The target is a nuclear transport factor 2 family protein from leotiomyceta: MSSSDGLVPVIIYLVGQSRVNDVVLADENTESFEHLAASFYSTLRPKIPEFFLEQGERTITQMWVEWDRGSADLLPQETEIVEGNFRAVLRILALRRGVDMIRVWLNEIE

The starting design is a 66-residue minibinder: SYEDYNPEEKELVDFLFDYIREVDNRDIINFFKHLSDPKLKKIAYEILRDYFSDDEEFLRKLDEAA

Backbone model:
Amino acid sequence: MSSSDGLVPVIIYLVGQSRVNDVVLADENTESFEHLAASFYSTLRPKIPEFFLEQGERTITQMWVEWDRGSADLLPQETEIVEGNFRAVLRILALRRGVDMIRVWLNEIE
Amino acid sequence: SYEDYNPEEKELVDFLFDYIREVDNRDIINFFKHLSDPKLKKIAYEILRDYFSDDEEFLRKLDEAA
């Protein structure tokens, strides 16, 4: 199926701290949305300032694909990634060769 | 000035300008409220007070969180 063992290169970035970003190899075969989100957080974590984490470690609570609109007449501007669609989204990202981006949100601590 | 700040202080300044452009005022206040380092909190306060100088409701909440 995938010529690269199901690994999909994609740029991810943190909403609210967009200079916190990285290129990841997202695993199409990951077990769940939660595992996928945890792997993205693990990649971004070293770049998150410690003063932002004083009240506790965070988790990714939302992920949205930002489709590159150059050829996007048939695609929405963006799509939320959820348990029900994450494999399909990763497959589309792979077919589009990583031109799209994923925005991620962290939980806020009250 | 920015060049006189230590690395962590510079990181706060850079973070804060991204943050205020990208998130709700409520989230900005919540961040400021929970910022514990007095030197960082003073820097954040001065930046936020200047940036939001014409927003009385924000300034009231900022002062309450100080």
């Amino acid at each position: 199926m995938s010529s690269s063992d199901g690994l999909v290169p994609v740029i991810i970035y943190l909403v609210g701290q967009s200079r916190v970003n990285d290129v990841v190899l997202a695993d199409e075969n990951t077990e769940s949305f939660e595992h996928l989100a945890a792997s993205f957080y693990s990649t971004l974590r070293p770049k998150i300032p410690e003063f932002f984490l004083e009240q506790g470690e965070r988790t990714i609570t939302q992920m949205w694909v930002e489709w590159d609109r150059g050829s996007a007449d048939l695609l929405p501007q963006e799509t939320e990634i959820v348990e029900g669609n994450f494999r399909a989204v990763l497959r589309i990202l792979a077919l589009r060769r990583g031109v799209d981006m994923i925005r991620v949100w962290l939980n806020e601590i009250e | 000035s920015y060049e006189d700040y230590n690395p962590e202080e510079k990181e706060l300044v850079d973070f804060l300008f991204d943050y205020i452009r990208e998130v709700d005022n409520r989230d900005i206040i919540n961040f400021f409220k929970h910022l514990s380092d007095p030197k960082l909190k003073k820097i954040a306060y001065e930046i936020l007070r200047d940036y939001f100088s014409d927003d009385e409701e924000f300034l009231r909440k900022l002062d309450e969180a100080a």

The site centers on a target helix carrying two aromatic residues, F51 and F52, beside the polar E54 and Q55. Flanking it are a loop running from V15 to R19 and the target's C-terminal stretch, W105 to E110. The binder meets this surface mainly with its first two helices.

All structures and binding changes here are computed predictions, with nothing measured at the bench. Each design is compared with its parent, the best sequence so far, and edits always refer to the binder.

## Design 1: L12W

Q: L12, in helix 1, rests against the target's F51. What happens with L12W?

A: The edit is predicted to be very harmful, and no reliable bound arrangement emerges. Tryptophan is probably too bulky for the space beside F51.

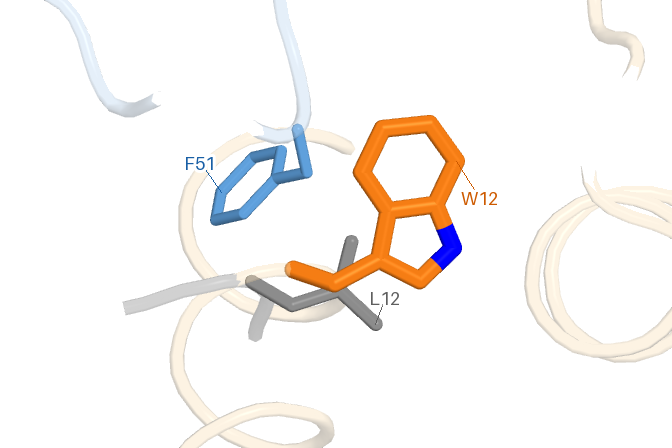
L12W beside target F51, with the old side chain in gray, the new one in orange and target residues in blue. Throughout, dashed lines are the polar contacts of just the one model drawn; only those that persist from model to model count as bonds in the text.

## Design 2: D18T/S36R

Q: D18 in helix 1 forms a salt bridge with target R19, while the loop residue S36 hydrogen-bonds to target E54. How does D18T/S36R fare?

A: The modelled interaction gets much weaker, leaving the binder's placement uncertain. Threonine cannot keep the salt bridge, a plausible cost, though the arginine could also contribute.

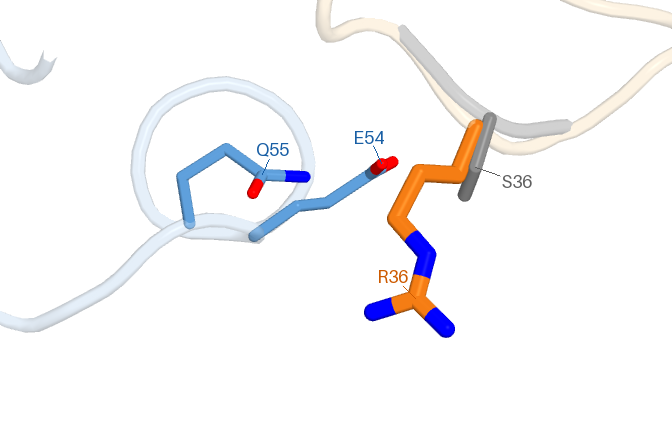
S36R laid onto the parent's pose, near target E54 and Q55.

## Design 3: L40D

Q: L40 reaches from helix 3 to touch target F51. What does L40D do?

A: It is predicted to be strongly deleterious, with no convincing complex. Burying a carboxylate against an aromatic ring likely strips away its water and offers little in return.

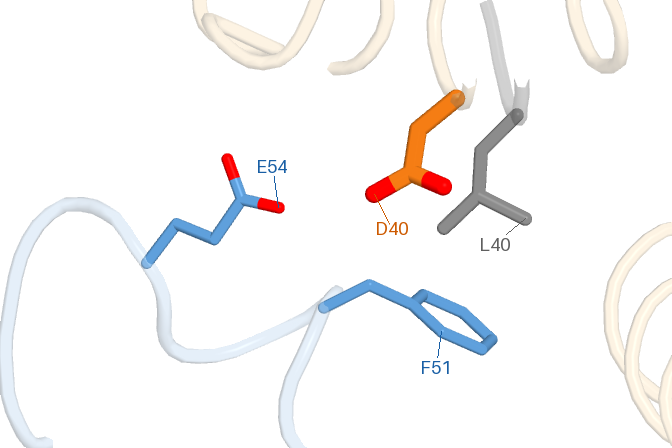
L40D overlaid on the parent's pose, with target F51 and E54.

## Design 4: L12V/S36K

Q: L12 contacts target F51, and S36 hydrogen-bonds to target E54. What comes of L12V/S36K?

A: The pair is predicted to be beneficial, and this design becomes the parent. V12 still touches F51, and K36 lies against target E54 and Q55. Elsewhere, binder F15 gains contact with target P49, binder Y19 meets target Q17, and the backbone of binder F31 hydrogen-bonds to Q55.

The smaller valine may let the helices settle closer, and lysine may suit the acidic E54. This comparison cannot separate the two.

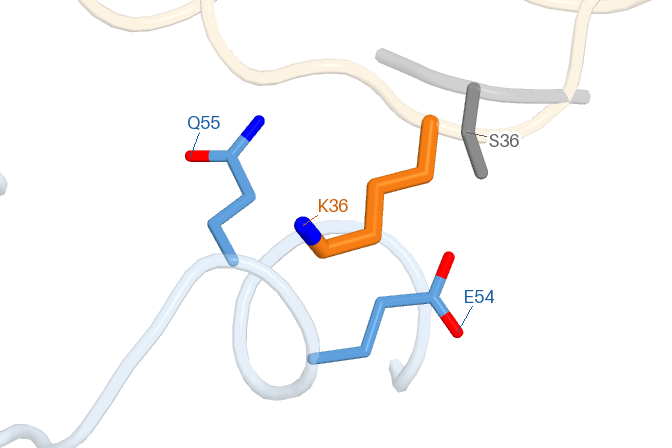
S36K next to target E54 and Q55.

## Design 5: D37N

Q: The loop residue D37 only grazes target E54. Does D37N change anything?

A: The modelled interaction becomes far weaker, and the binder has no dependable position on the target. So slight a contact does not explain the result.

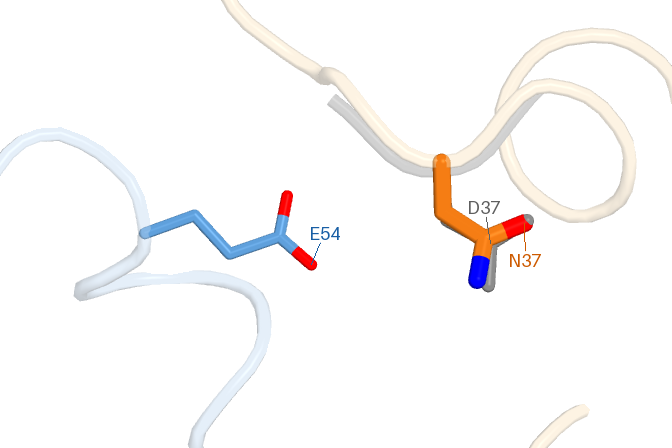
D37N and the target's E54.

## Design 6: E11F/Y19L

Q: In helix 1, E11 lies against target P49 and F51, and Y19 against target G16 and Q17. What is the effect of E11F/Y19L?

A: Together they are predicted to be very harmful, and the complex is poorly defined. Phenylalanine might crowd the patch around P49, or leucine might fit the target loop badly.

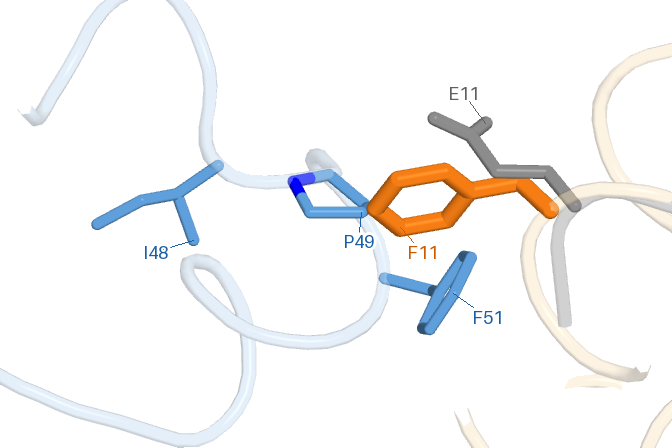
E11F placed on the parent's pose, with target I48, P49 and F51.

## Design 7: E22D

Q: E22, in helix 1, hydrogen-bonds to the backbone of target G16, Q17 and S18, and to the S18 side chain. How does E22D compare?

A: It is predicted to be strongly deleterious. D22 still touches G16, but the hydrogen bonds vanish, and binder Y19 loses contact with Q17. Aspartate has the same charge and is one carbon shorter, so reach appears to be what matters.

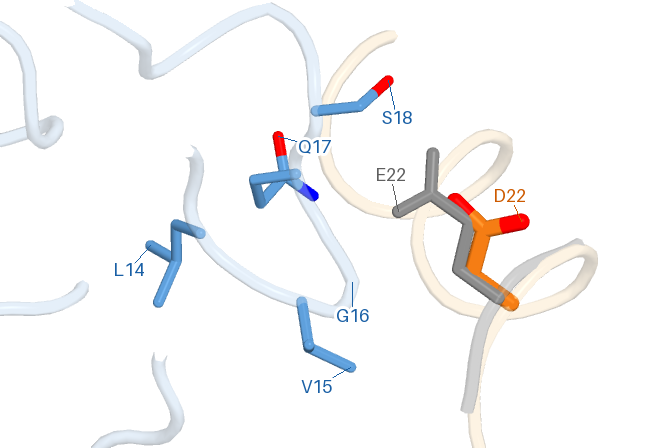
E22D beside target residues L14 through S18.

## Design 8: H34K

Q: H34 in helix 2 sits against target Q55 and I109, with hydrogen bonds to Q55 and the backbone of target E110. What follows from H34K?

A: A much weaker modelled interaction follows, without a trustworthy pose. A long, charged lysine may be a poor substitute for a compact polar group here.

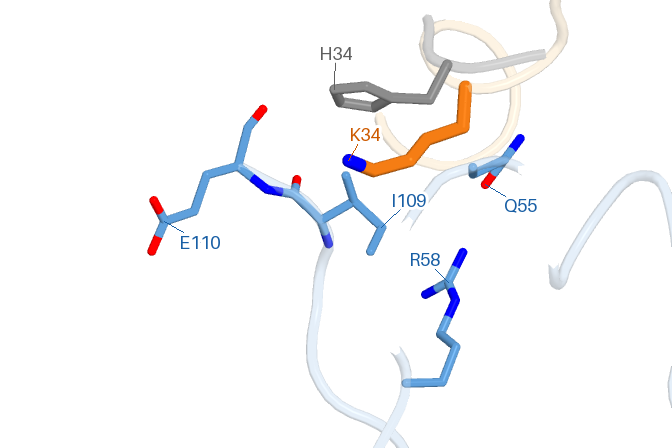
H34K superimposed on the parent's pose, among target Q55, R58, I109 and E110.

## Design 9: E22P

Q: E22 holds the target's G16 to S18 segment through hydrogen bonds. What about E22P?

A: This edit is predicted to be very harmful, and no clear binding mode remains. Proline cannot make glutamate's side-chain bonds and may also distort the helix.

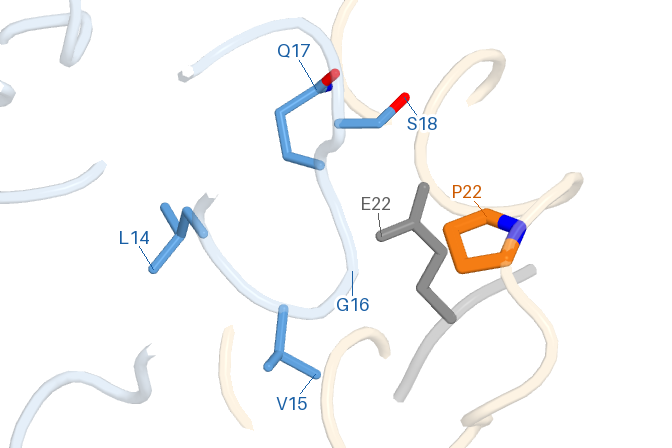
E22P with the target's L14 to S18 segment.

## Design 10: H34W/L40Y

Q: H34 touches target Q55 and I109, and L40 touches target F51. How does H34W/L40Y turn out?

A: The modelled interaction weakens sharply, and the docking becomes uncertain. Both replacements are larger, so crowding is a reasonable guess, at either position or both.

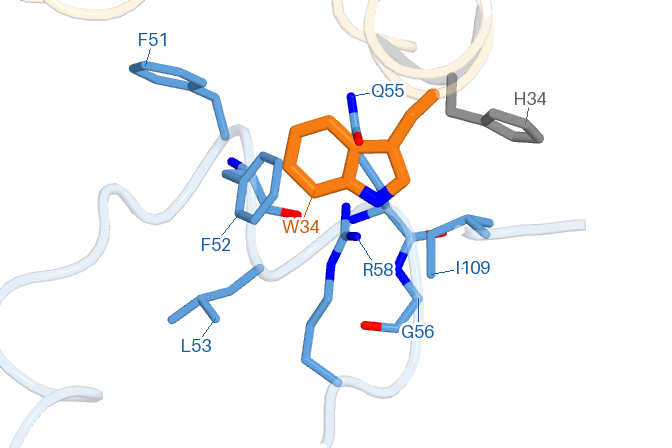
H34W laid onto the parent's pose, with target residues including F51, F52, Q55 and I109.

## Design 11: F15Q/E22Q

Q: F15 in helix 1 nestles among target Q17, P49, F51 and F52, while E22 bonds to the target's G16 to S18 segment. What does F15Q/E22Q bring?

A: The combination is predicted to be highly deleterious and yields no credible pose. It removes both an aromatic ring from a hydrophobic patch and a charge suited to backbone NH groups. Either loss could be enough.

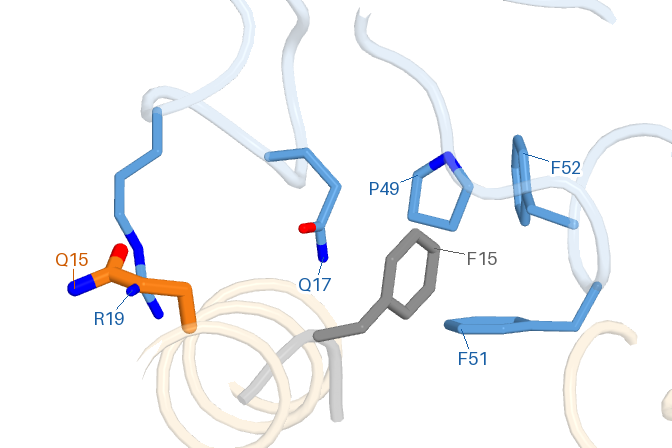
F15Q on the parent's pose, surrounded by target Q17, R19, P49, F51 and F52.

## Design 12: K36P/A65N

Q: K36 lies along target E54 and Q55, whereas A65 in helix 4 has no consistent target contact. Where does K36P/A65N lead?

A: The modelled interaction gets far weaker, with no settled placement. Proline may bend the binder's loop unfavorably, although an effect of N65 on the fold cannot be excluded.

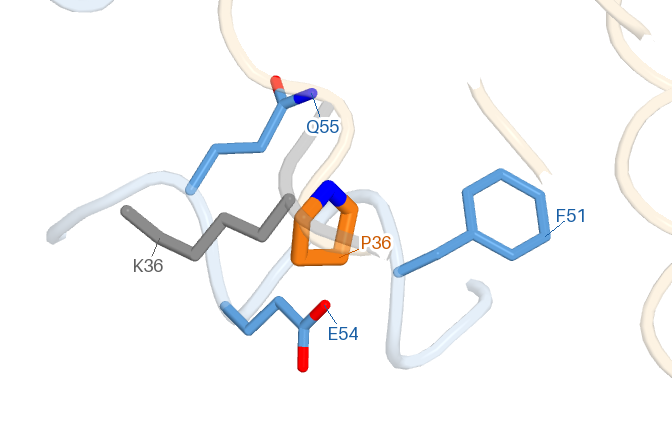
K36P overlaid on the parent's pose, near target F51, E54 and Q55.

## Design 13: D27R

Q: D27 in helix 2 sits close to target E108, another acidic residue. What happens with D27R?

A: The edit is predicted to be strongly beneficial and joins L12V/S36K in the new parent. R27 lies against target W105 and E108 and hydrogen-bonds to the backbone of target L106. Its binder neighbor R26 gains a salt bridge with E108.

Reversing the charge probably relieves repulsion, while arginine's length lets it reach the target's strand.

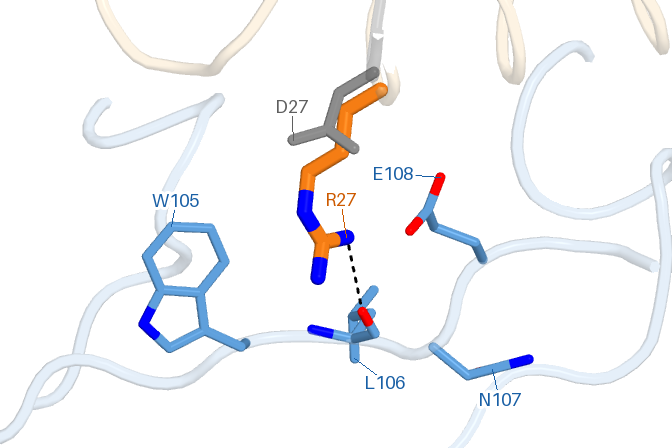
D27R alongside target W105, L106, N107 and E108.

## Design 14: Y19M

Q: Y19 leans on target G16 and Q17. How does Y19M fare?

A: It is predicted to be neutral, and the parent stays. M19 makes a backbone-to-backbone hydrogen bond with G16, and binder E22 fits more closely against target S18. The tyrosine ring therefore seems dispensable.

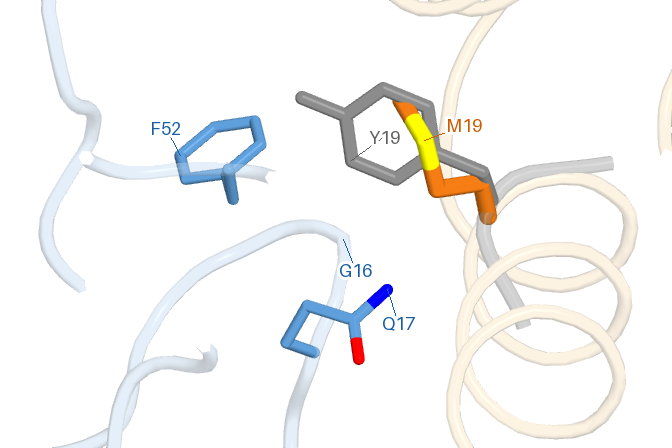
Y19M near target G16, Q17 and F52.

## Design 15: L35G

Q: L35, in the loop after helix 2, presses on target F51. What does L35G do?

A: The modelled interaction gets much weaker. G35 merely brushes target E54, binder L40 loses F51, and binder H34 loses its backbone hydrogen bond to target Q55. New contacts, including a salt bridge from binder R27 to target E108, do not compensate. Leucine likely both covers F51 and steadies the loop that positions its neighbors.

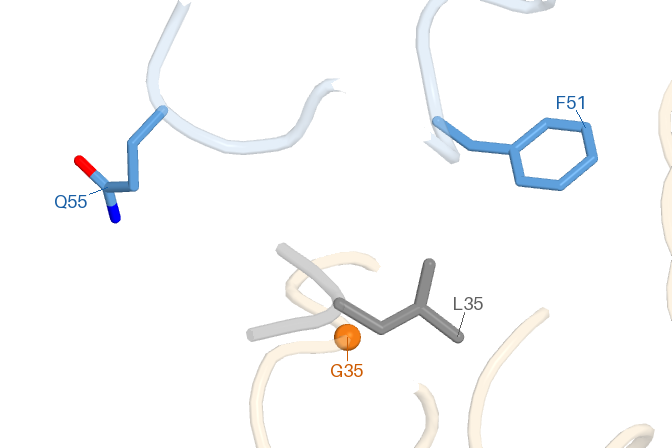
L35G with target F51 and Q55.

## Design 16: F17Y/H34N

Q: Binder F17, in helix 1, makes no lasting target contact, while H34 touches target Q55 and I109. What is the result of F17Y/H34N?

A: The pair is predicted to be harmless, but is not carried forward. Y17 stays out of the interface, and binder Y19 loses contact with target Q17. N34 keeps both of histidine's contacts and the backbone hydrogen bond to Q55, suggesting that a compact polar residue suffices where lysine does not.

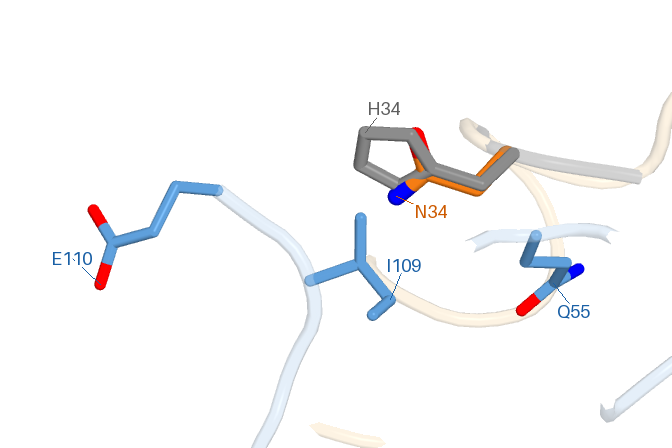
H34N beside target Q55, I109 and E110.

## Design 17: V23F/K36S

Q: The loop residues V23 and K36 touch target V15 and E54, respectively. How does V23F/K36S compare?

A: It is predicted to be harmful, so the parent stands. F23 contacts target V15 and G16, and S36 hydrogen-bonds to E54. However, binder Y19 shifts from target G16 and Q17 to F52, and binder E22 loses its bond to the Q17 backbone. The larger ring may disturb the fit along this loop, though losing the lysine could matter too.

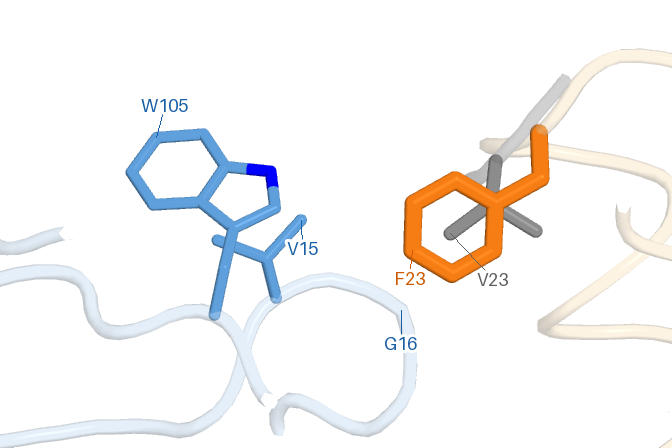
V23F with target V15, G16 and W105.

## What this target wants

The best sequence overall is design 13, which carries L12V/D27R/S36K and has a far stronger modelled interaction than the start: SYEDYNPEEKEVVDFLFDYIREVDNRRIINFFKHLKDPKLKKIAYEILRDYFSDDEEFLRKLDEAA

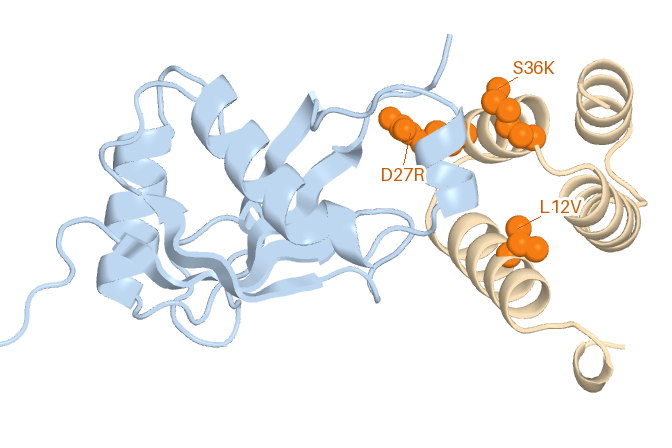
The final complex, with the target in pale blue, the binder in pale orange and side chains that differ from the start as orange spheres.

The predictions favor a close hydrophobic fit around target F51 and F52. Binder F15 and F31 touch both rings, while V12, L35 and L40 surround F51. Great bulk at position 12, glycine at 35 and a negative charge at 40 are each disfavored.

Along the target's V15 to R19 loop, the models prefer glutamate at binder position 22, long enough to reach the backbone. Binder D18 pairs with target R19, though its contribution is never isolated, and position 19 accepts tyrosine or methionine.

Near target E108, arginine is strongly favored over aspartate at binder position 27. Position 34 suits a compact polar side chain, such as histidine or asparagine, against target Q55 and I109, and lysine is best avoided there. In the binder loop facing target E54, the predictions support keeping K36 and D37.